A tyrosine on a loop, flanked by helices and strands, marks the binding site on our target, a DUF1330 domain-containing protein from Pseudomonadota. A 94-residue helical minibinder lies across it. All structures and outcomes here are computed, and none has been measured.

Target: MKIVHALKLSIGAALLASGVAASAQASSYTPGTVWTFTYVQIEPGQFENYLDFLDKEYKKSSDFGIKEGYIVSYHVFSVNNARANEPDLILAVESKDYLSNAQQLAIQKKYEAFMATDAHKSTAESGERKVMRKFVGGMELQELKLK

Starting binder: SDSSSEFKKSFLDRLLAIVKSGGSEEALEELLKSIDASDFESMSDKEFYKFSKELMEVLAPADSPQSRRFSNMLLNAWFLFAMDSDVLRAAVKE

A model of the two together, with the target as the first chain:
């Protein structure tokens, strides 16, 4: 599946799920961290190839986010006993909170500069490399910590 | 041009109007809730890459809780795109 289609589905789902997170006085909860989940289906025979890619490229990109203070943690979950139309993996990223728009734009620009100097860019140049996976959805979550 | 081009222009015009009026959180929420997955369906990877950057630039001076969430969705989608797209790698070379 095309990356644009998966991203469009993730944006749509996140917008539809966005409720007002009320920071109400005397609430039974406080806001926790923010999470982004990306749902991945792995193409037949590609599990190890995709994990090798994640160990290099996803880890490298996520480590950049940790260094810049955007990301608290990242995780790769294998979905056990996946049902039909459920993903094989969930990629999870945790952030402290929503940064200001100016901070987010600055991170985007720094990441572009980082990518321009990084060797990983050579692996996708031809567009003929073997397809390893497709993105099949996503979710953006606000943790609610019970008191 | 196609429906993607009309959507981008209309959405940017509406977003700019909200920013010029002070970035009302209610107006931003209403605009963001009007977006559907079909609005992006005709958009190529390169178009989405450029559009997401343009949106983040427009949002930068209009900081609010609602706009931060929208900008964050754009940024995270952009990261996934940047990590794994031939189009993005070609664009970054420029």
């Amino acid at each position: 599946m095309k990356i644009v289609h998966a991203l469009k589905l993730s944006i749509g789902a996140a917008l539809l799920a966005s409720g007002v997170a009320a920071s109400a006085q005397a609430s039974s909860y406080t806001p926790g961290t923010v999470w982004t989940f990306t749902y991945v289906q792995i193409e037949p025979g590609q599990f190890e190839n995709y994990l090798d890619f994640l160990d290099k490229e996803y880890k490298k990109s996520s480590d950049f986010g940790i260094k810049e203070g955007y990301i608290v943690s990242y995780h790769v979950f294998s979905v056990n006993n996946a049902r039909a139309n459920e993903p094989d993996l969930i990629l999870a990223v945790e952030s402290k909170d929503y940064l200001s728009n100016a901070q987010q734009l600055a991170i985007q620009k720094k990441y572009e500069a980082f990518m321009a100097t990084d060797a990983h860019k050579s692996t996708a140049e031809s567009g003929e490399r073997k397809v390893m996976r497709k993105f099949v959805g996503g979710m953006e979550l606000q943790e609610l910590k019970l008191k | 041009s196609d429906s993607s081009s009309e959507f981008k222009k209309s959405f940017l015009d509406r977003l700019l109007a909200i920013v010029k009026s002070g970035g009302s959180e209610e107006a931003l929420e209403e605009l963001l809730k009007s977006i559907d997955a079909s609005d992006f369906e005709s958009m190529s990877d390169k178009e989405f890459y450029k559009f997401s950057k343009e949106l983040m630039e427009v949002l930068a001076p209009a900081d609010s809780p609602q706009s931060r969430r929208f900008s964050n969705m754009l940024l995270n989608a952009w990261f996934l795109f940047a990590m794994d797209s031939d189009v993005l790698r070609a664009a970054v070379k420029e």

Each round mutates the parent sequence, the best binder so far. Mutated positions are always the binder's.

## Round 1

If I introduce E41D/A77M, does predicted binding go down?

Result: No, it is predicted to go up, and this variant becomes the parent sequence. In helix 3, E41 has no steady partner, and D41 only grazes target M1. In helix 5, A77 rests against target L7, which M77 merely brushes. The contacts do not explain the gain.

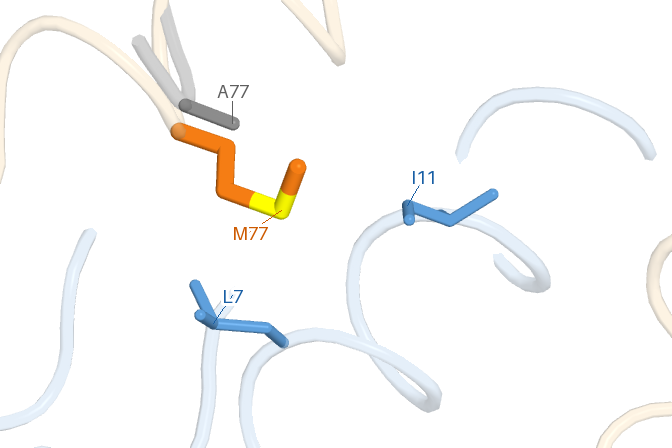
A77M beside target L7 and I11, with the old side chain gray, the new one orange and target residues blue. Only one of the repeated predictions is pictured each time, with dashes for its possible hydrogen bonds; a bond that most other predictions lack is treated as absent in the text.

## Round 2

What would you expect A37L/Y49F/D84M to do to predicted binding strength?

Result: It is expected to weaken it greatly, so the parent sequence stays. A37 skims target V4 and K8, Y49 hydrogen-bonds to target E112, and loop residue D84 pairs with target R129. The variant has no reliable placement, perhaps because it sheds both a hydroxyl and a charge.

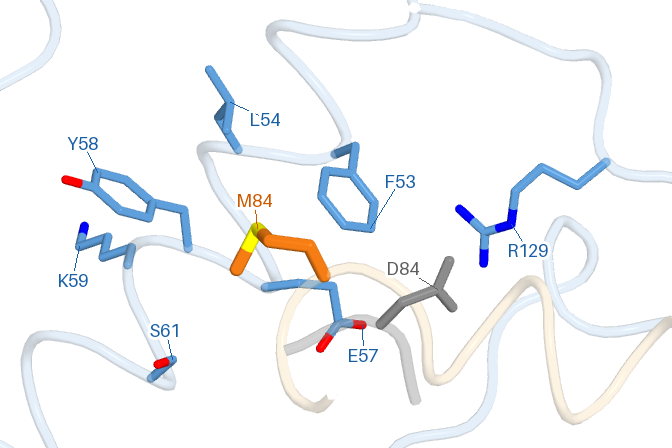
D84M, overlaid on the parent's pose, near target F53, E57 and R129.

## Round 3

Is M56Q/L80V/D86T worth synthesizing if my goal is tighter predicted binding?

Result: No, it is predicted to bind far worse, and is dropped. M56 lies against target Q104, L105 and Q108, L80 meets target T38 and F135, and D86 forms a salt bridge with target R129. No convincing complex emerges. Reduced hydrophobic contact or the missing charge could be responsible.

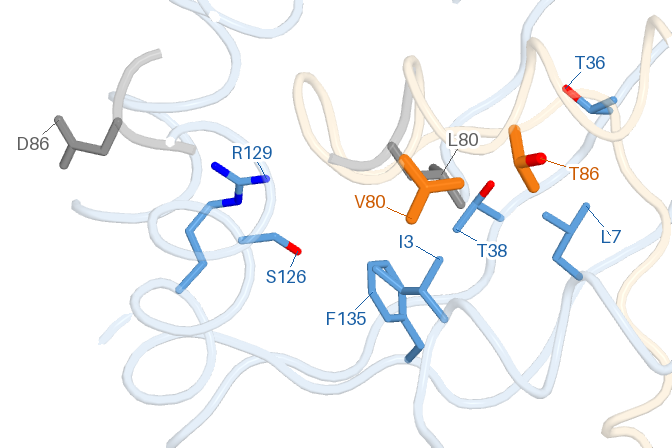
L80V and D86T with target T38, R129 and F135.

## Round 4

Does A82S/D84E/D86L gain or lose predicted affinity?

Result: It loses a great deal in the model and is set aside. In the parent, A82 touches target Y111, while D84 and D86 both pair with target R129. Lengthening one acid and removing the other may upset that arrangement, but the variant's pose is too uncertain to tell.

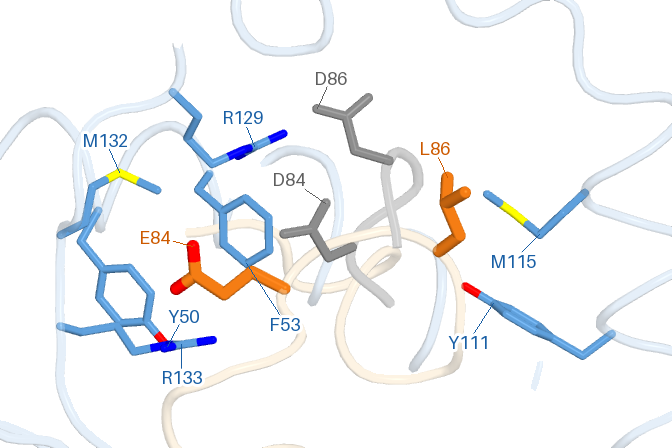
D84E and D86L, overlaid on the parent's pose, near target F53, R129 and R133.

## Round 5

If I introduce S67T/A82P, does predicted binding drop?

Result: Yes, it drops in the model, so the parent sequence stands. T67 keeps serine's hydrogen bond to target N101. Position 82 moves from target Y111 to F53 as the binder shifts, and binder M83 loses target F53 and Y58. Proline may constrain this loop unfavorably.

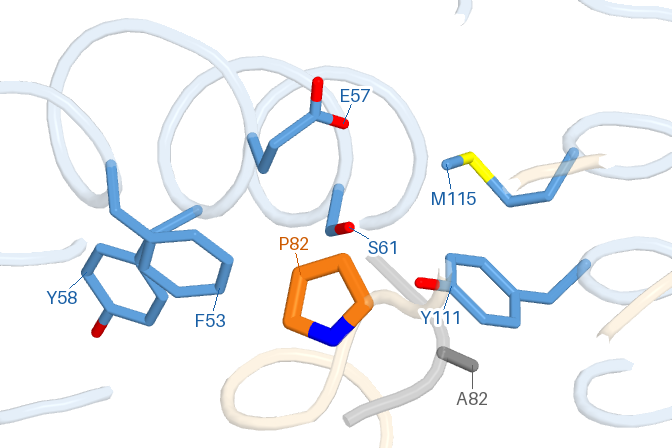
A82P, with the old binder overlaid on the new pose, near target F53, Y58 and Y111.

## Round 6

What effect would you expect S38A/A60V/N72H to have on modelled binding?

Result: It is predicted to strengthen it, and this variant becomes the parent sequence. S38 has no steady contact, whereas A38 meets target V136. In helix 4, A60 only brushes the target, while the larger V60 settles against its N101, A102 and L105. H72 gives up asparagine's hydrogen bond to target E140 but bonds to and rests against target Y70, keeping contact with Y98.

The binder also shifts, letting its D41 form a salt bridge with target R133 and a hydrogen bond to the backbone of F135. Fuller packing plausibly helps, though no mutation can be credited alone.

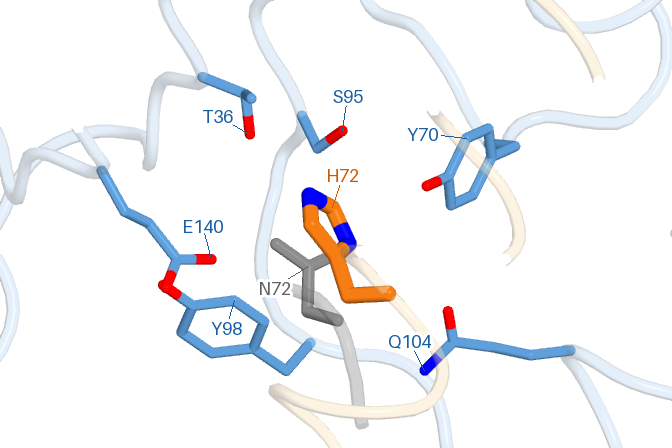
N72H among target Y70, Y98, Q104 and E140.

## Round 7

Is A37P/K53S/R68Q worth making if I am after stronger predicted binding?

Result: No, it is expected to bind less well, and is not kept. P37 reaches target K8, and S53 hydrogen-bonds to target Q108 where lysine had no steady partner. However, Q68 in helix 5 loses arginine's contact with target Y98. The binder moves and its D41 releases target R133 and F135, losses that may outweigh the gains.

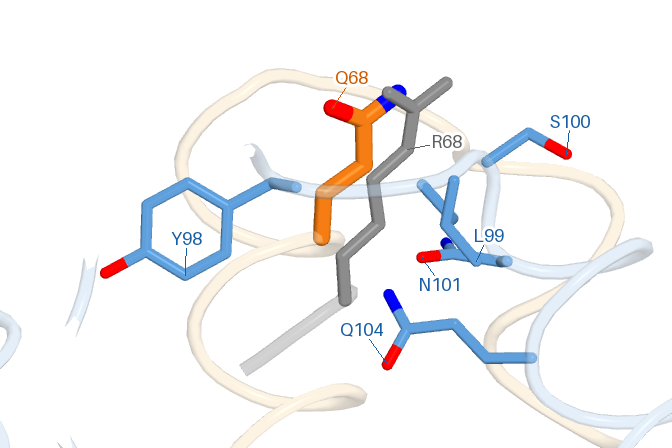
R68Q beside target Y98, L99 and S100.

## Round 8

Does R68Q/F79L gain or lose affinity in the model?

Result: It loses predicted affinity heavily and is discarded. Q68 again misses target Y98. F79, in helix 5, fills a pocket lined by target S61, F64, G65, Y70, I71 and Y111, of which L79 retains only the tyrosines. This suggests that the pocket suits a broad aromatic ring better than leucine.

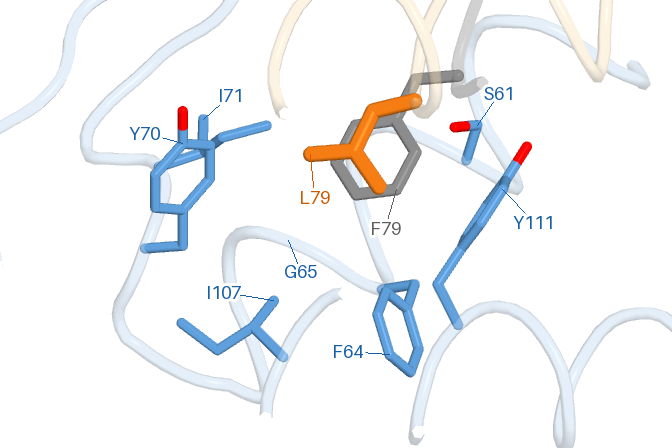
F79L with target S61, F64, G65, Y70, I71 and Y111.

## Round 9

Does modelled binding go down if I introduce L80I/F81Q/A82P?

Result: Yes, it is expected to fall, so the parent sequence remains. I80 keeps leucine's target partners T38, Y58 and F135. Q81 stays on target F135 and adds a hydrogen bond to R133, while P82 adds a backbone bond to target R129. The cost may lie in the accompanying shift, which separates binder A38 from target V136 and binder V60 from target N101.

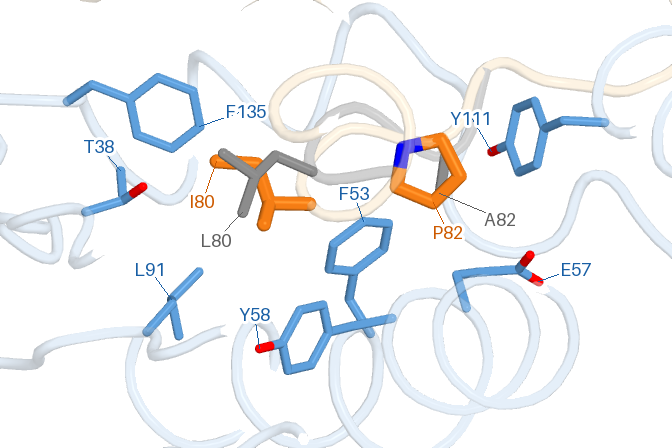
A82P and L80I near target T38, F53, Y58 and F135.

## Round 10

What would you expect R68Q/W78Q to do to computed binding?

Result: It is predicted to weaken it, so neither mutation carries forward. Q68 lacks the contact with target Y98. W78 in helix 5 spreads across target Q108, Y111 and E112 and hydrogen-bonds to Q108, whereas Q78 hardly reaches this helix. Glutamine seems a poor substitute for tryptophan's wide face.

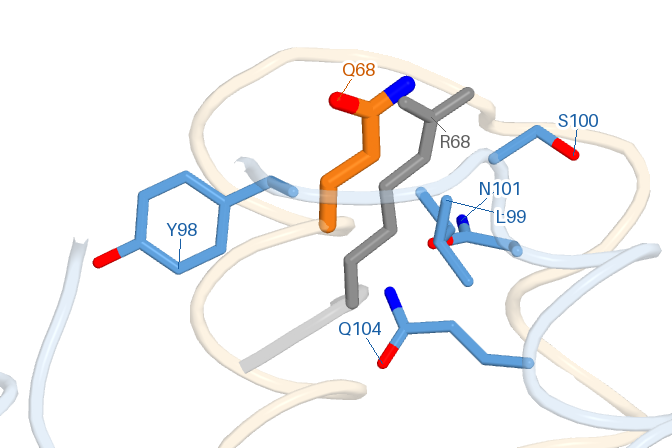
R68Q near target Y98, S100 and Q104.

## Round 11

Is D41E/R89A/V92S worth synthesizing for higher predicted affinity?

Result: No, it is predicted to bind worse and is left behind. Although it keeps the charge, E41 loses target R133 and F135 and merely grazes H5. In helix 6, R89 holds target A116 and V92 touches target E112, but their smaller replacements find no steady partner. Any of these losses could contribute.

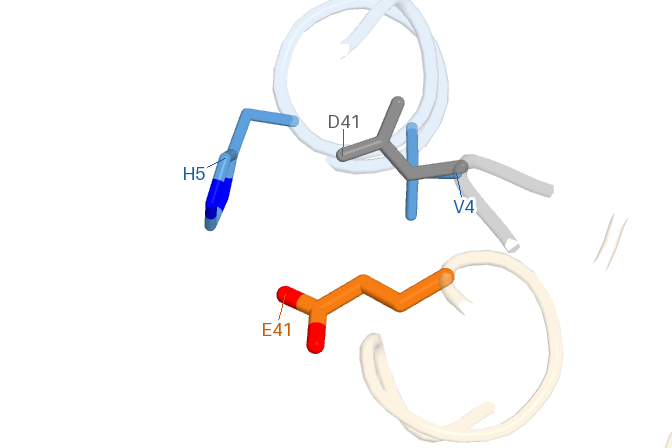
D41E, with the old binder overlaid on the new pose, near target V4 and H5.

## Round 12

Does predicted affinity rise or fall with W78R/F79M?

Result: It falls steeply in the model, leaving the parent sequence in place. The rings that cover target Y111 and fill the neighboring pocket give way to flexible chains, one of them charged. No dependable pose is found, plausibly because both aromatic anchors are gone.

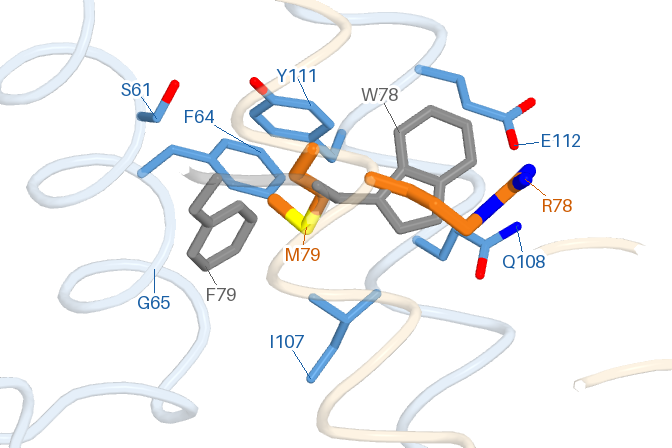
F79M and W78R, overlaid on the parent's pose, near target F64, Q108 and Y111.

## Round 13

If I introduce R68Q/S85A, does computed binding go down?

Result: Yes, it is predicted to drop, and the variant is not kept. S85 only brushes the target around M115 and A116, and A85 has no steady contact. Q68 loses target Y98, and binder S71 loses its hydrogen bond to target Q104. With so little at stake at 85, R68Q is the likelier cause, though it is never tested alone.

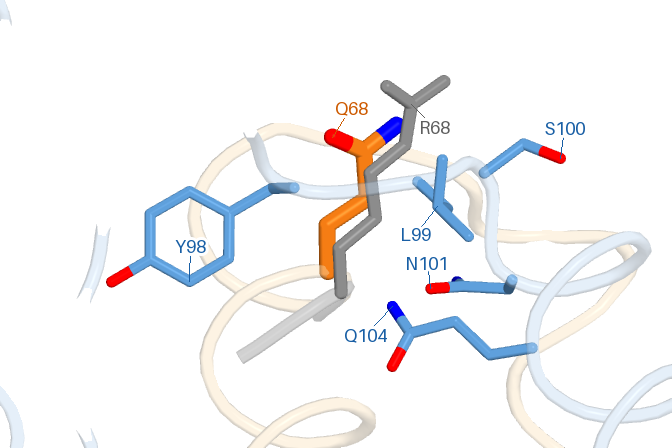
R68Q with target Y98, L99, N101 and Q104.

## Round 14

How would you expect R68V/R69L/N76L to affect predicted binding?

Result: It is expected to weaken it severely, so the parent sequence continues. Both arginines lie against target Y98, and N76 touches target T36. The variant cannot be placed with confidence. Long, charged side chains may suit the tyrosine's ring better than branched hydrophobic ones.

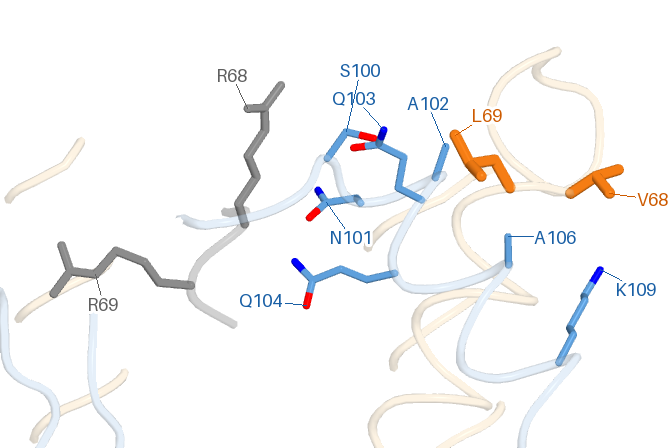
R68V and R69L, overlaid on the parent's pose, near target S100, N101 and Q104.

## Round 15

Is H72N/F79K worth making if I want tighter modelled binding?

Result: No, it is predicted to bind far worse, and is dropped. H72 and F79 both contact target Y70, and the variant has no trustworthy pose. Asparagine at 72 is tolerated in earlier parents, so the stronger suspect is lysine, whose charge would enter a largely nonpolar pocket.

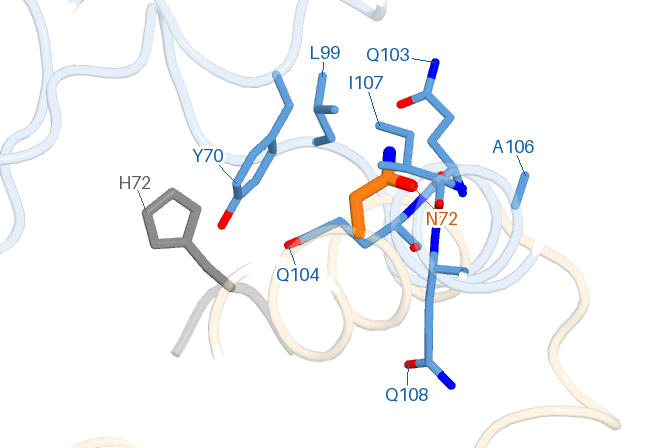
H72N, overlaid on the parent's pose, near target Y70, Q104 and I107.

## What the target wants

The best design comes from round 6 and carries S38A/E41D/A60V/N72H/A77M. It is predicted to bind far better than the starting binder, with a confidently modelled interface.

Final binder: SDSSSEFKKSFLDRLLAIVKSGGSEEALEELLKSIDAADFDSMSDKEFYKFSKELMEVLVPADSPQSRRFSHMLLNMWFLFAMDSDVLRAAVKE

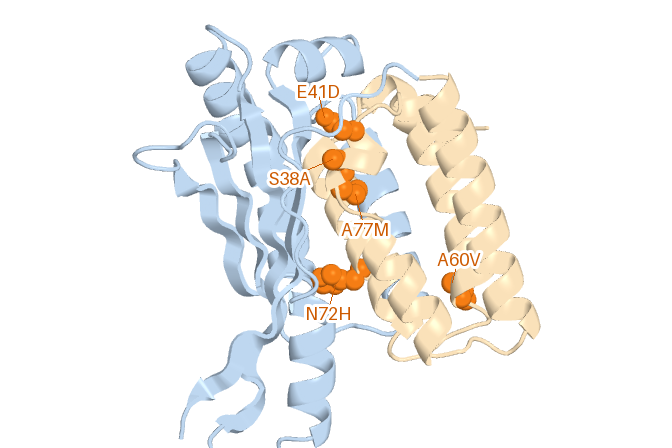
The final complex, with the target pale blue, the binder pale orange and side chains that differ from the start as orange spheres.

The predictions favor an interface built on binder helix 5, though mutations always come in groups, so each preference is an inference. The core calls for phenylalanine at 79 in the pocket by target F64 and Y70, tryptophan at 78 against target Y111, and a hydrophobic side chain such as leucine at 80 against target F135. Histidine at 72 suits target Y70, and arginine at 68 suits target Y98.

Around this core, the models favor small nonpolar residues at 38 and 60, against target V136 and L105, and aspartate at 41, facing target R133. They argue against replacing the rings at 78 and 79 with smaller or charged groups, shortening R68, or putting proline at 82. New hydrogen bonds are no assurance of better predicted binding when the binder shifts and gives up established contacts.